The ribonuclease P protein component from the Parcubacteria group poses a problem of mixed chemistry. It is rich in lysine and arginine, with hydrophobic residues scattered among them, so a partner has to bury nonpolar surface without stranding charges away from water. Both the structures and the effects on binding described here were computed, and none was measured.

The target sequence: MISKNRRIPRELFKPLLESRKYFNSAHFSLRIAKAETPRLTISVSKKVSKKAVVRNKIRRRVYSAVHNLMPELSDNLFLLIAKAGSENIKGQDLKDELVELLKKV

The starting design, an 88-residue helical minibinder with no reliably predicted binding position: QEYEEYIEMAEENAEKFLKNGVTEEMVKKAYELVKDSDDYNNLELAMVIAEEAAEEAEDDDDDEDEYEYVFKLASKEIAYIYKKNLNQ

Computed backbone of the complex, before any changes:
Amino acid sequence: MISKNRRIPRELFKPLLESRKYFNSAHFSLRIAKAETPRLTISVSKKVSKKAVVRNKIRRRVYSAVHNLMPELSDNLFLLIAKAGSENIKGQDLKDELVELLKKV
Amino acid sequence: QEYEEYIEMAEENAEKFLKNGVTEEMVKKAYELVKDSDDYNNLELAMVIAEEAAEEAEDDDDDEDEYEYVFKLASKEIAYIYKKNLNQ
Repeated sequence: MISKNRRIPRELFKPLLESRKYFNSAHFSLRIAKAETPRLTISVSKKVSKKAVVRNKIRRRVYSAVHNLMPELSDNLFLLIAKAGSENIKGQDLKDELVELLKKV
Repeated sequence: QEYEEYIEMAEENAEKFLKNGVTEEMVKKAYELVKDSDDYNNLELAMVIAEEAAEEAEDDDDDEDEYEYVFKLASKEIAYIYKKNLNQ
């Protein structure tokens, strides 16, 4: 069940590294790089959890939470970076946080 | 501290970082130098990219060269951030 949306496409690493646009919420940071079509990915570092099953759970929760927002995203790469503690937010609280974060763009 | 886990990641990947000119001490000093600036977020991004590249190289032998190149790019950004902030 690994999705291409889970992973940062390699051709976008350099644009992301050169981008200086970022936004923060309580449990995530958001990096933006210009892209031809909208894309959203979530990065969950081992700093959040060394257990892969936990990291994948966070990824699934995030993708589920933003599923209905994907058609409304602008022509950018939206990289979400999970912060420590993000394994504890879920459901509507997670959705509300991500909606608010994405609106800052 | 929120960046202690990234220092731990630098220890775990010390050989790959050193091959690309980045020491554990450079990472630690870089975080100390940028903790109150916008470059903290740029350093965090570079460390995240390096971690993902190292993890992907272990999982996918066919793409190892591509992920090694990505790790090198991230390492250059880390060194750049360190040097930029060391001289200010």

In trial 1, E8R+D38F+E44R+E66K was predicted to weaken binding relative to the start, which remained the working design. Neither docked convincingly, so contacts offered no explanation, although trading acids for mostly basic residues probably suited this positively charged target poorly.

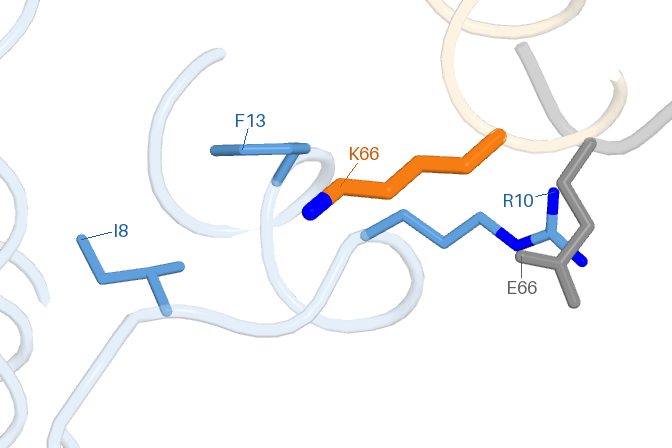
E66K near target I8, R10 and F13, with the old binder laid onto the new pose, the old side chain gray, the new one orange and target residues blue. Throughout, dashed lines are the polar contacts of just the one model drawn; the description keeps to bonds found in a majority of the models.

With E55F+E77Y in trial 2, predicted binding came out weaker than for the working design. Aromatic rings replaced acids on binder helices 3 and 4, but there was still no dependable interface to interpret.

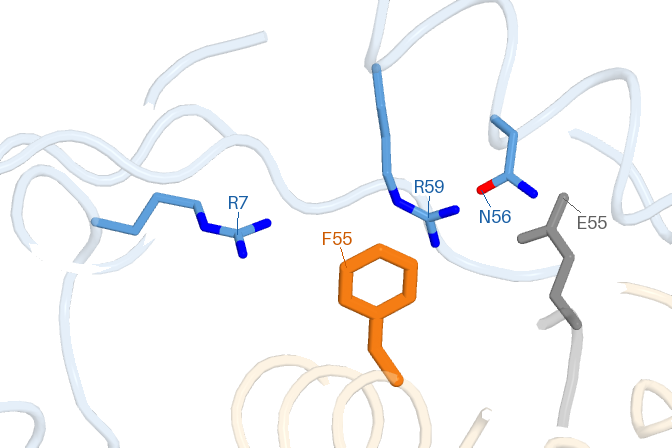
E55F near target R7, N56 and R59, with the old binder laid onto the new pose.

Upon E44S+A46Q+L73M+A74S in trial 3, the complex was predicted to form less readily. These mutations lay on the same two helices, and the binder's placement again stayed too uncertain to suggest a cause.

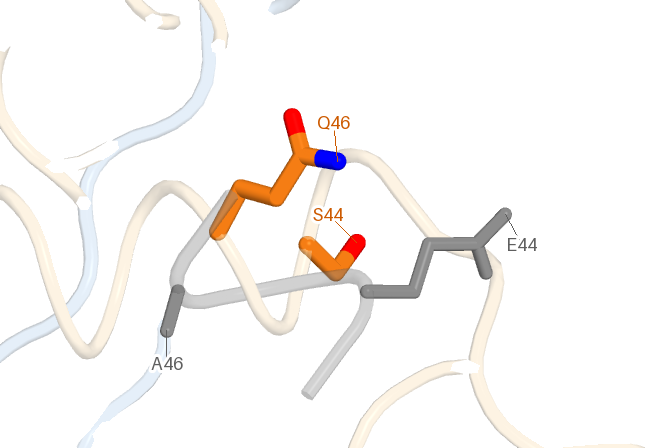
E44S+A46Q, with the old binder laid onto the new pose and no target residue near enough to draw.

In trial 4, I49L improved predicted binding and was carried forward. The binder now took a defined position, with its L49, on helix 3, against target F13 and L17. Leucine branches farther from the backbone than isoleucine and favors helices, so it may have fitted this hydrophobic patch more comfortably.

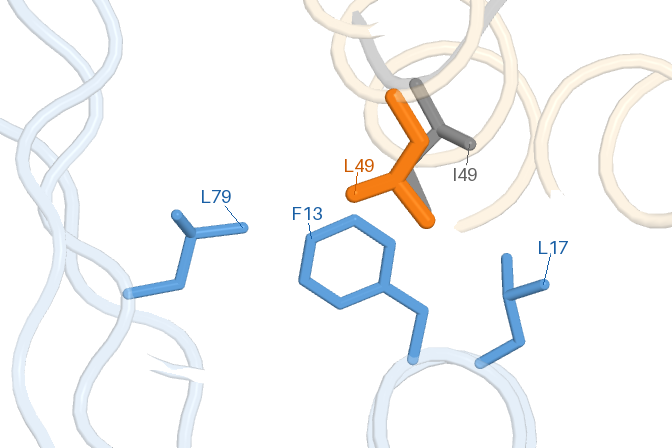
I49L with target F13, L17 and L79.

With N42Q+E52L+D59E+D65E in trial 5, computed binding came out stronger, and all four joined the working design. Binder L52 gave up glutamate's hydrogen bond to target S43 but still rested on it and also reached F13, plausibly extending the nonpolar contact. Binder Q42 kept the hydrogen bond to the backbone of target L17 and added contact with R20. The other two mutated residues made no lasting contact, and binder E55 lost a salt bridge to target R55. No mutation could be credited alone.

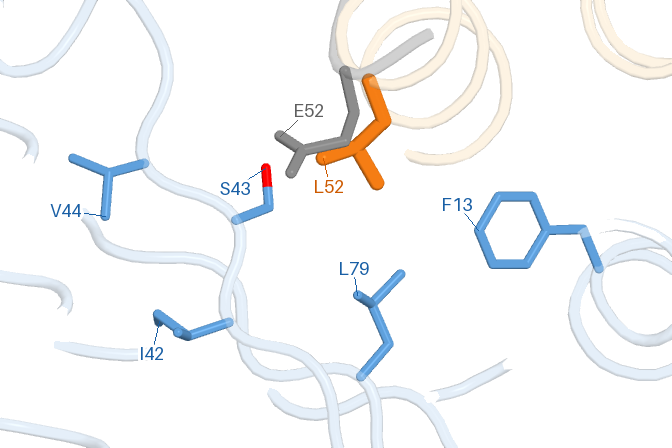
E52L with target F13, I42, S43, V44 and L79.

Upon E66W in trial 6, the modelled complex formed less readily. On binder helix 4, tryptophan kept contact with target R10, reached F13 and removed a like charge near E11. Binder E55 regained its bridge, but E56 lost one to target R10 and binder L45 left target L16, suggesting that the bulky ring disturbed the surrounding fit.

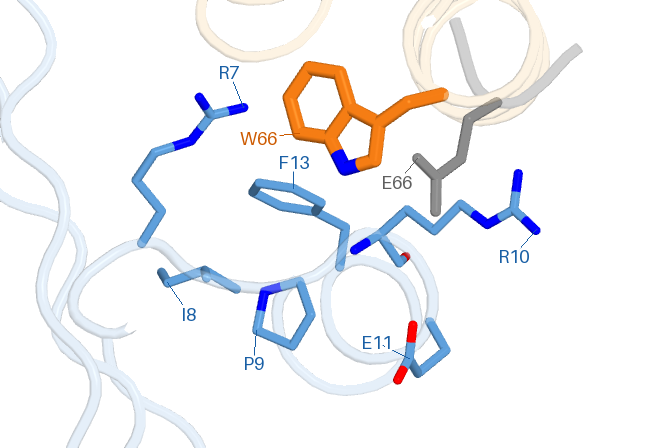
E66W with target R7, I8, P9, R10, E11 and F13.

In trial 7, L49A weakened predicted binding. Alanine still touched target F13 but fell short of L17, and binder E77 lost its contacts with target L17 and R20, although the binder's E55 bridge returned. The position apparently needed leucine's reach to span the patch.

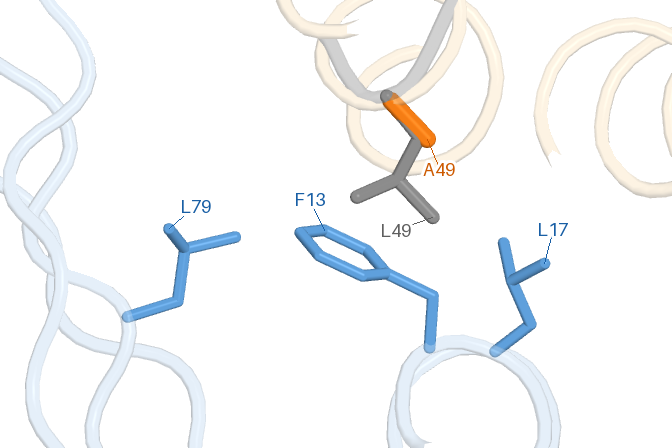
L49A with target F13, L17 and L79.

With K29L+E66D in trial 8, predicted binding came out stronger, and both were kept. The binder's shorter D66 formed a salt bridge with target R10 and no longer crowded the negative charge of target E11. That seemed the likelier cause, since binder position 29, on helix 2, had no steady partner, but removing its positive charge could also have helped.

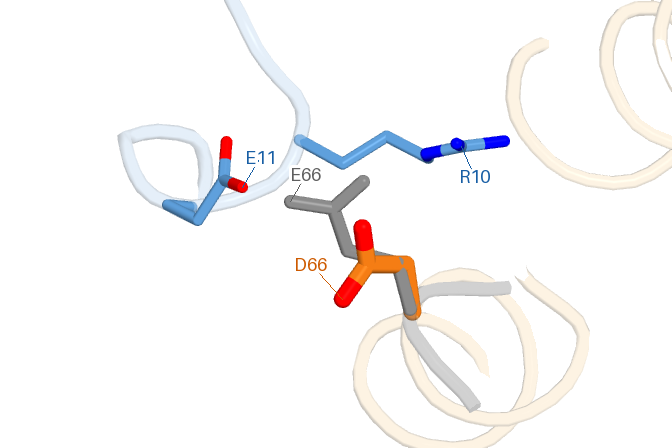
E66D with target R10 and E11.

Upon E55Q in trial 9, the complex was expected to form about as readily, so the working design kept its glutamate. A salt bridge from helix 3 to target R59 gave way to hydrogen bonds with R59 and the backbone of target V44, apparently an even exchange.

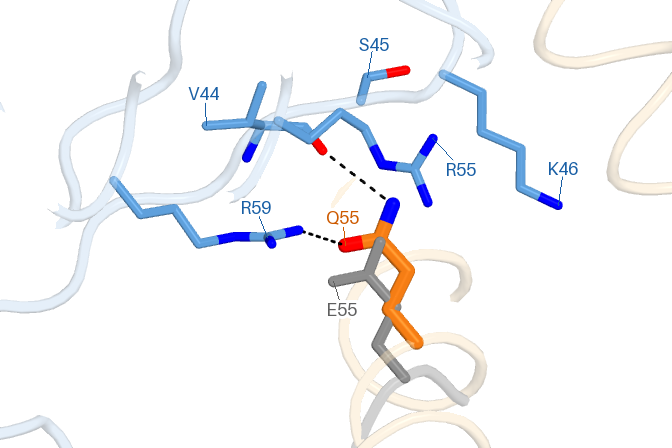
E55Q with target V44, S45, K46, R55 and R59.

In trial 10, E44V+L52K+L73Q greatly weakened predicted binding. Binder V44 forfeited salt bridges to target R31 and K47, and binder Q73 lost leucine's packing on target K14. Binder K52 hydrogen-bonded to target T41 but brought a charge beside F13, while binder E56 lost its bridge to target R10. Any of these could have contributed.

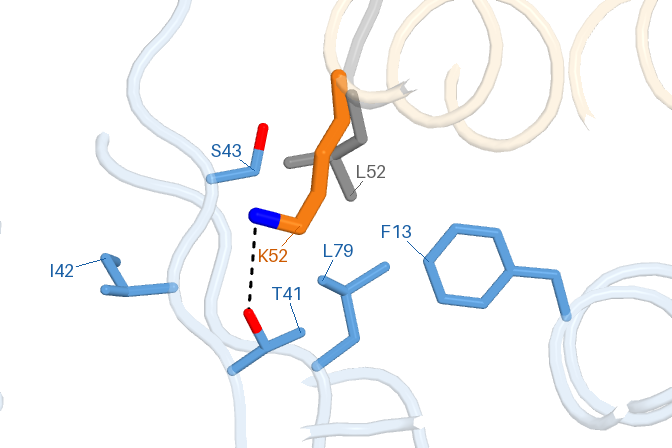
L52K with target F13, T41, I42, S43 and L79.

With A46E+D63E+D66Q+Y67L in trial 11, computed binding came out far weaker than for the working design, and the docking became unreliable. Binder D63 and D66 had both formed salt bridges with target R10, which binder Y67 had grazed. Binder A46 had just reached target L17. Disturbed charge pairing and an acid beside the hydrophobic patch were both plausible causes.

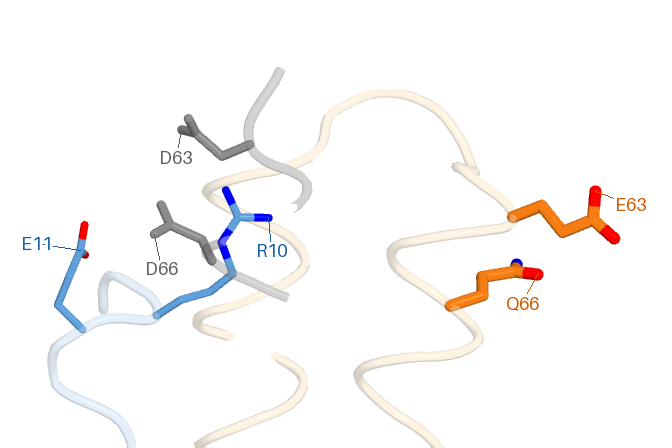
D66Q+D63E near target R10 and E11, with the variant laid onto the earlier design's pose.

Upon Q42N+A46E+L52M in trial 12, the complex was predicted to form far less readily. The binder again had no trustworthy placement, leaving the earlier contacts of its Q42 and L52 in doubt. A46E, shared with the previous trial, was the natural suspect, but it was never tested alone.

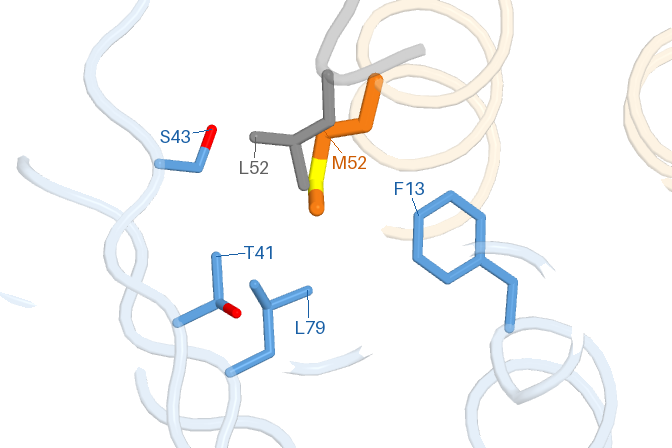
L52M with target F13, T41, S43 and L79.

In trial 13, A50V+E56A+D63Y improved predicted binding and gave the new working design. Binder positions 56 and 63 surrendered their salt bridges to target R10, with alanine now lying against target R7 and tyrosine hydrogen-bonding to the backbone of target I8. Binder V50 had no steady partner, while D60 gained a bridge to target R7. Closer engagement of the target's N-terminal loop may have paid for the losses, though contacts came and went elsewhere too.

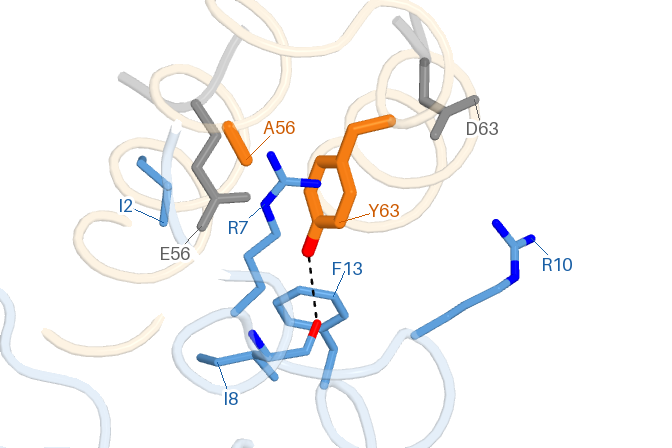
D63Y+E56A with target I2, R7, I8, R10 and F13.

With N41W+D60Y+D66Y in trial 14, modelled binding came out weaker. Binder W41 stayed against target Y22 but lost the hydrogen bond to it. The tyrosines found the backbones of target I2 and I8, at the price of salt bridges to R7 and R10 and of the binder's Y63 hydrogen bond. The rings seemed poor substitutes for the polar pairings they replaced.

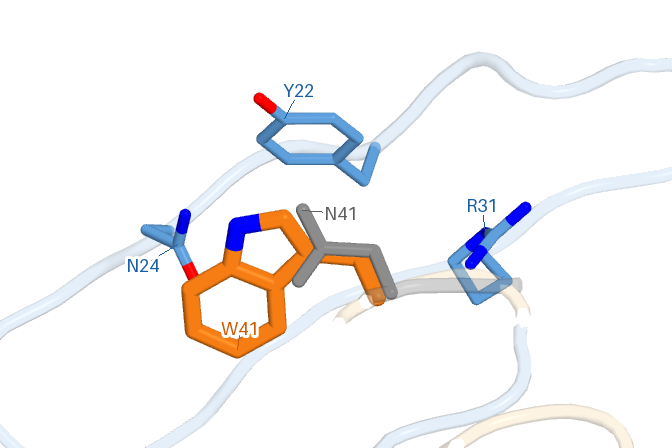
N41W with target Y22, N24 and R31.

Upon N41E+D62E+E68L+K83L in trial 15, the modelled complex formed more readily, and all four were retained. Binder E41 lost the hydrogen bond to target Y22 but still lay against it, and added a salt bridge to the existing backbone hydrogen bond with target R31. This was the most direct explanation, although the helix 4 mutations, which made no lasting target contact, may have acted indirectly.

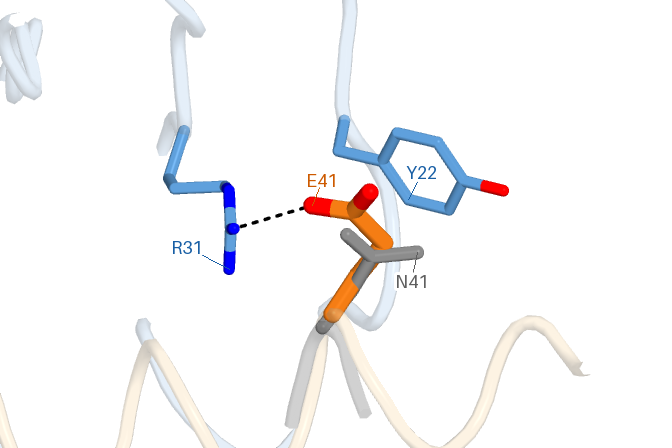
N41E with target Y22 and R31.

In trial 16, E59I sharply weakened predicted binding. This side chain, at the end of helix 3, switched from target M1 to I2, while binder E5, on helix 1, lost its hold on target K46, K47 and K50. The binder may have shifted, but the local contacts did not explain so large a drop.

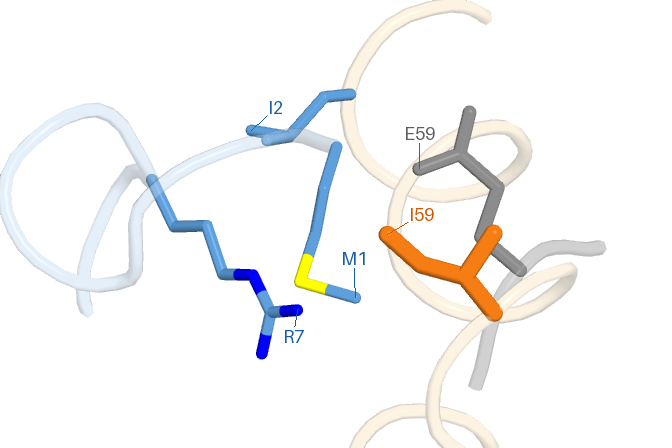
E59I with target M1, I2 and R7.

With E59W+Y63W in trial 17, computed binding came out far weaker. Binder W59 lost touch with target M1, while binder W63 kept tyrosine's contact with target R7 and added F13. The same binder E5 contacts vanished again, hinting that an acid at position 59 helped maintain the overall orientation.

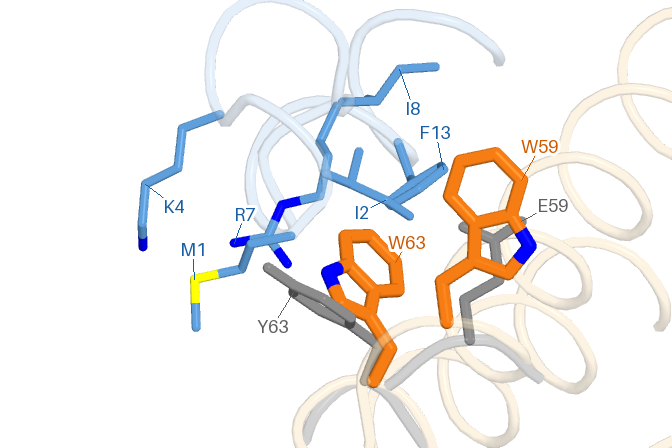
Y63W+E59W with target M1, I2, K4, R7, I8 and F13.

Upon E41L+E44Q+A53G+Y80I in trial 18, the complex was expected to form less readily. Neutralizing the two acids removed their salt bridges to target R31 and, for position 44, K47. The other mutations erased glancing contacts with target F13 and R20, and glycine may have loosened helix 3. New hydrogen bonds from binder Q42 to target Y22 and R31 apparently did not compensate.

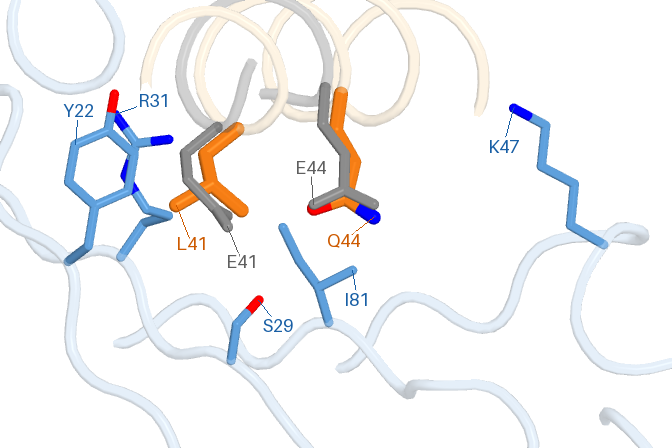
E41L+E44Q with target Y22, S29, R31, K47 and I81.

In trial 19, V70F+E77Y greatly weakened predicted binding. Binder F70 touched target R10 as well as F13, and binder Y77 traded a salt bridge with target R20 for packing on L17. Farther away, binder D38 left target Y22 and binder E5 left target K46, as though the larger side chains on helix 4 had tilted the interface.

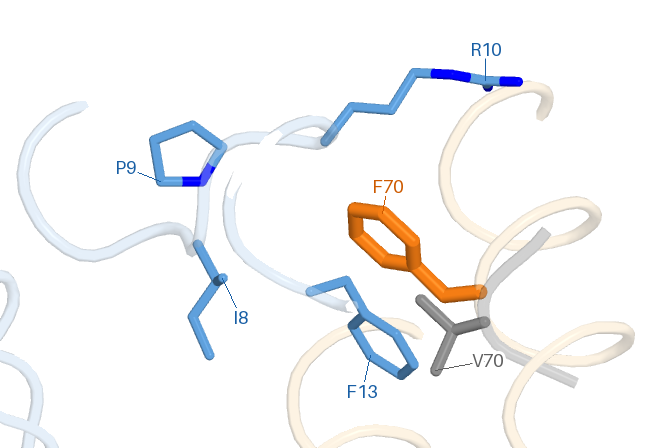
V70F with target I8, P9, R10 and F13.

The best design was the one from trial 15, with a confidently modelled interface and predicted binding far stronger than at the start: QEYEEYIEMAEENAEKFLKNGVTEEMVKLAYELVKDSDDYEQLELAMVLVELAAEAAEEDDEYEEDYLYVFKLASKEIAYIYLKNLNQ

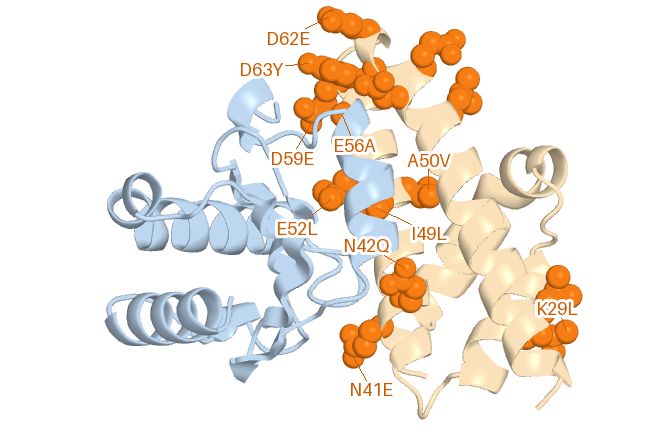
The whole final complex, with the target pale blue, the binder pale orange and side chains that differ from the start as orange spheres.

The predictions favored a compact aliphatic center on binder helices 3 and 4. Leucine at 49, covering target F13, L16 and L17, had the clearest support, outperforming both isoleucine and alanine in single mutations. Binder L45, V48, L52, V70 and L73 completed the nonpolar surface.

Around that center, they favored acids facing the target's bases: binder E41 and E44 at target R31, binder D66 at target R10, binder E77 at target R20 and binder E5 at target K50. At binder position 55, facing target R59, glutamine served about as well as glutamate. Binder D38 and Q42 supplied hydrogen bonds, while E59 and Y63 met the target's N-terminal loop.

The changes most clearly disfavored in the binder were shortening L49, putting tryptophan at 66 and making position 59 hydrophobic. Combined mutations also argued, less firmly, against charge at 46 or 52, neutralizing 41 and 44, and aromatic rings at 70 and 77. Large rings often added local contacts, but seldom improved predicted binding.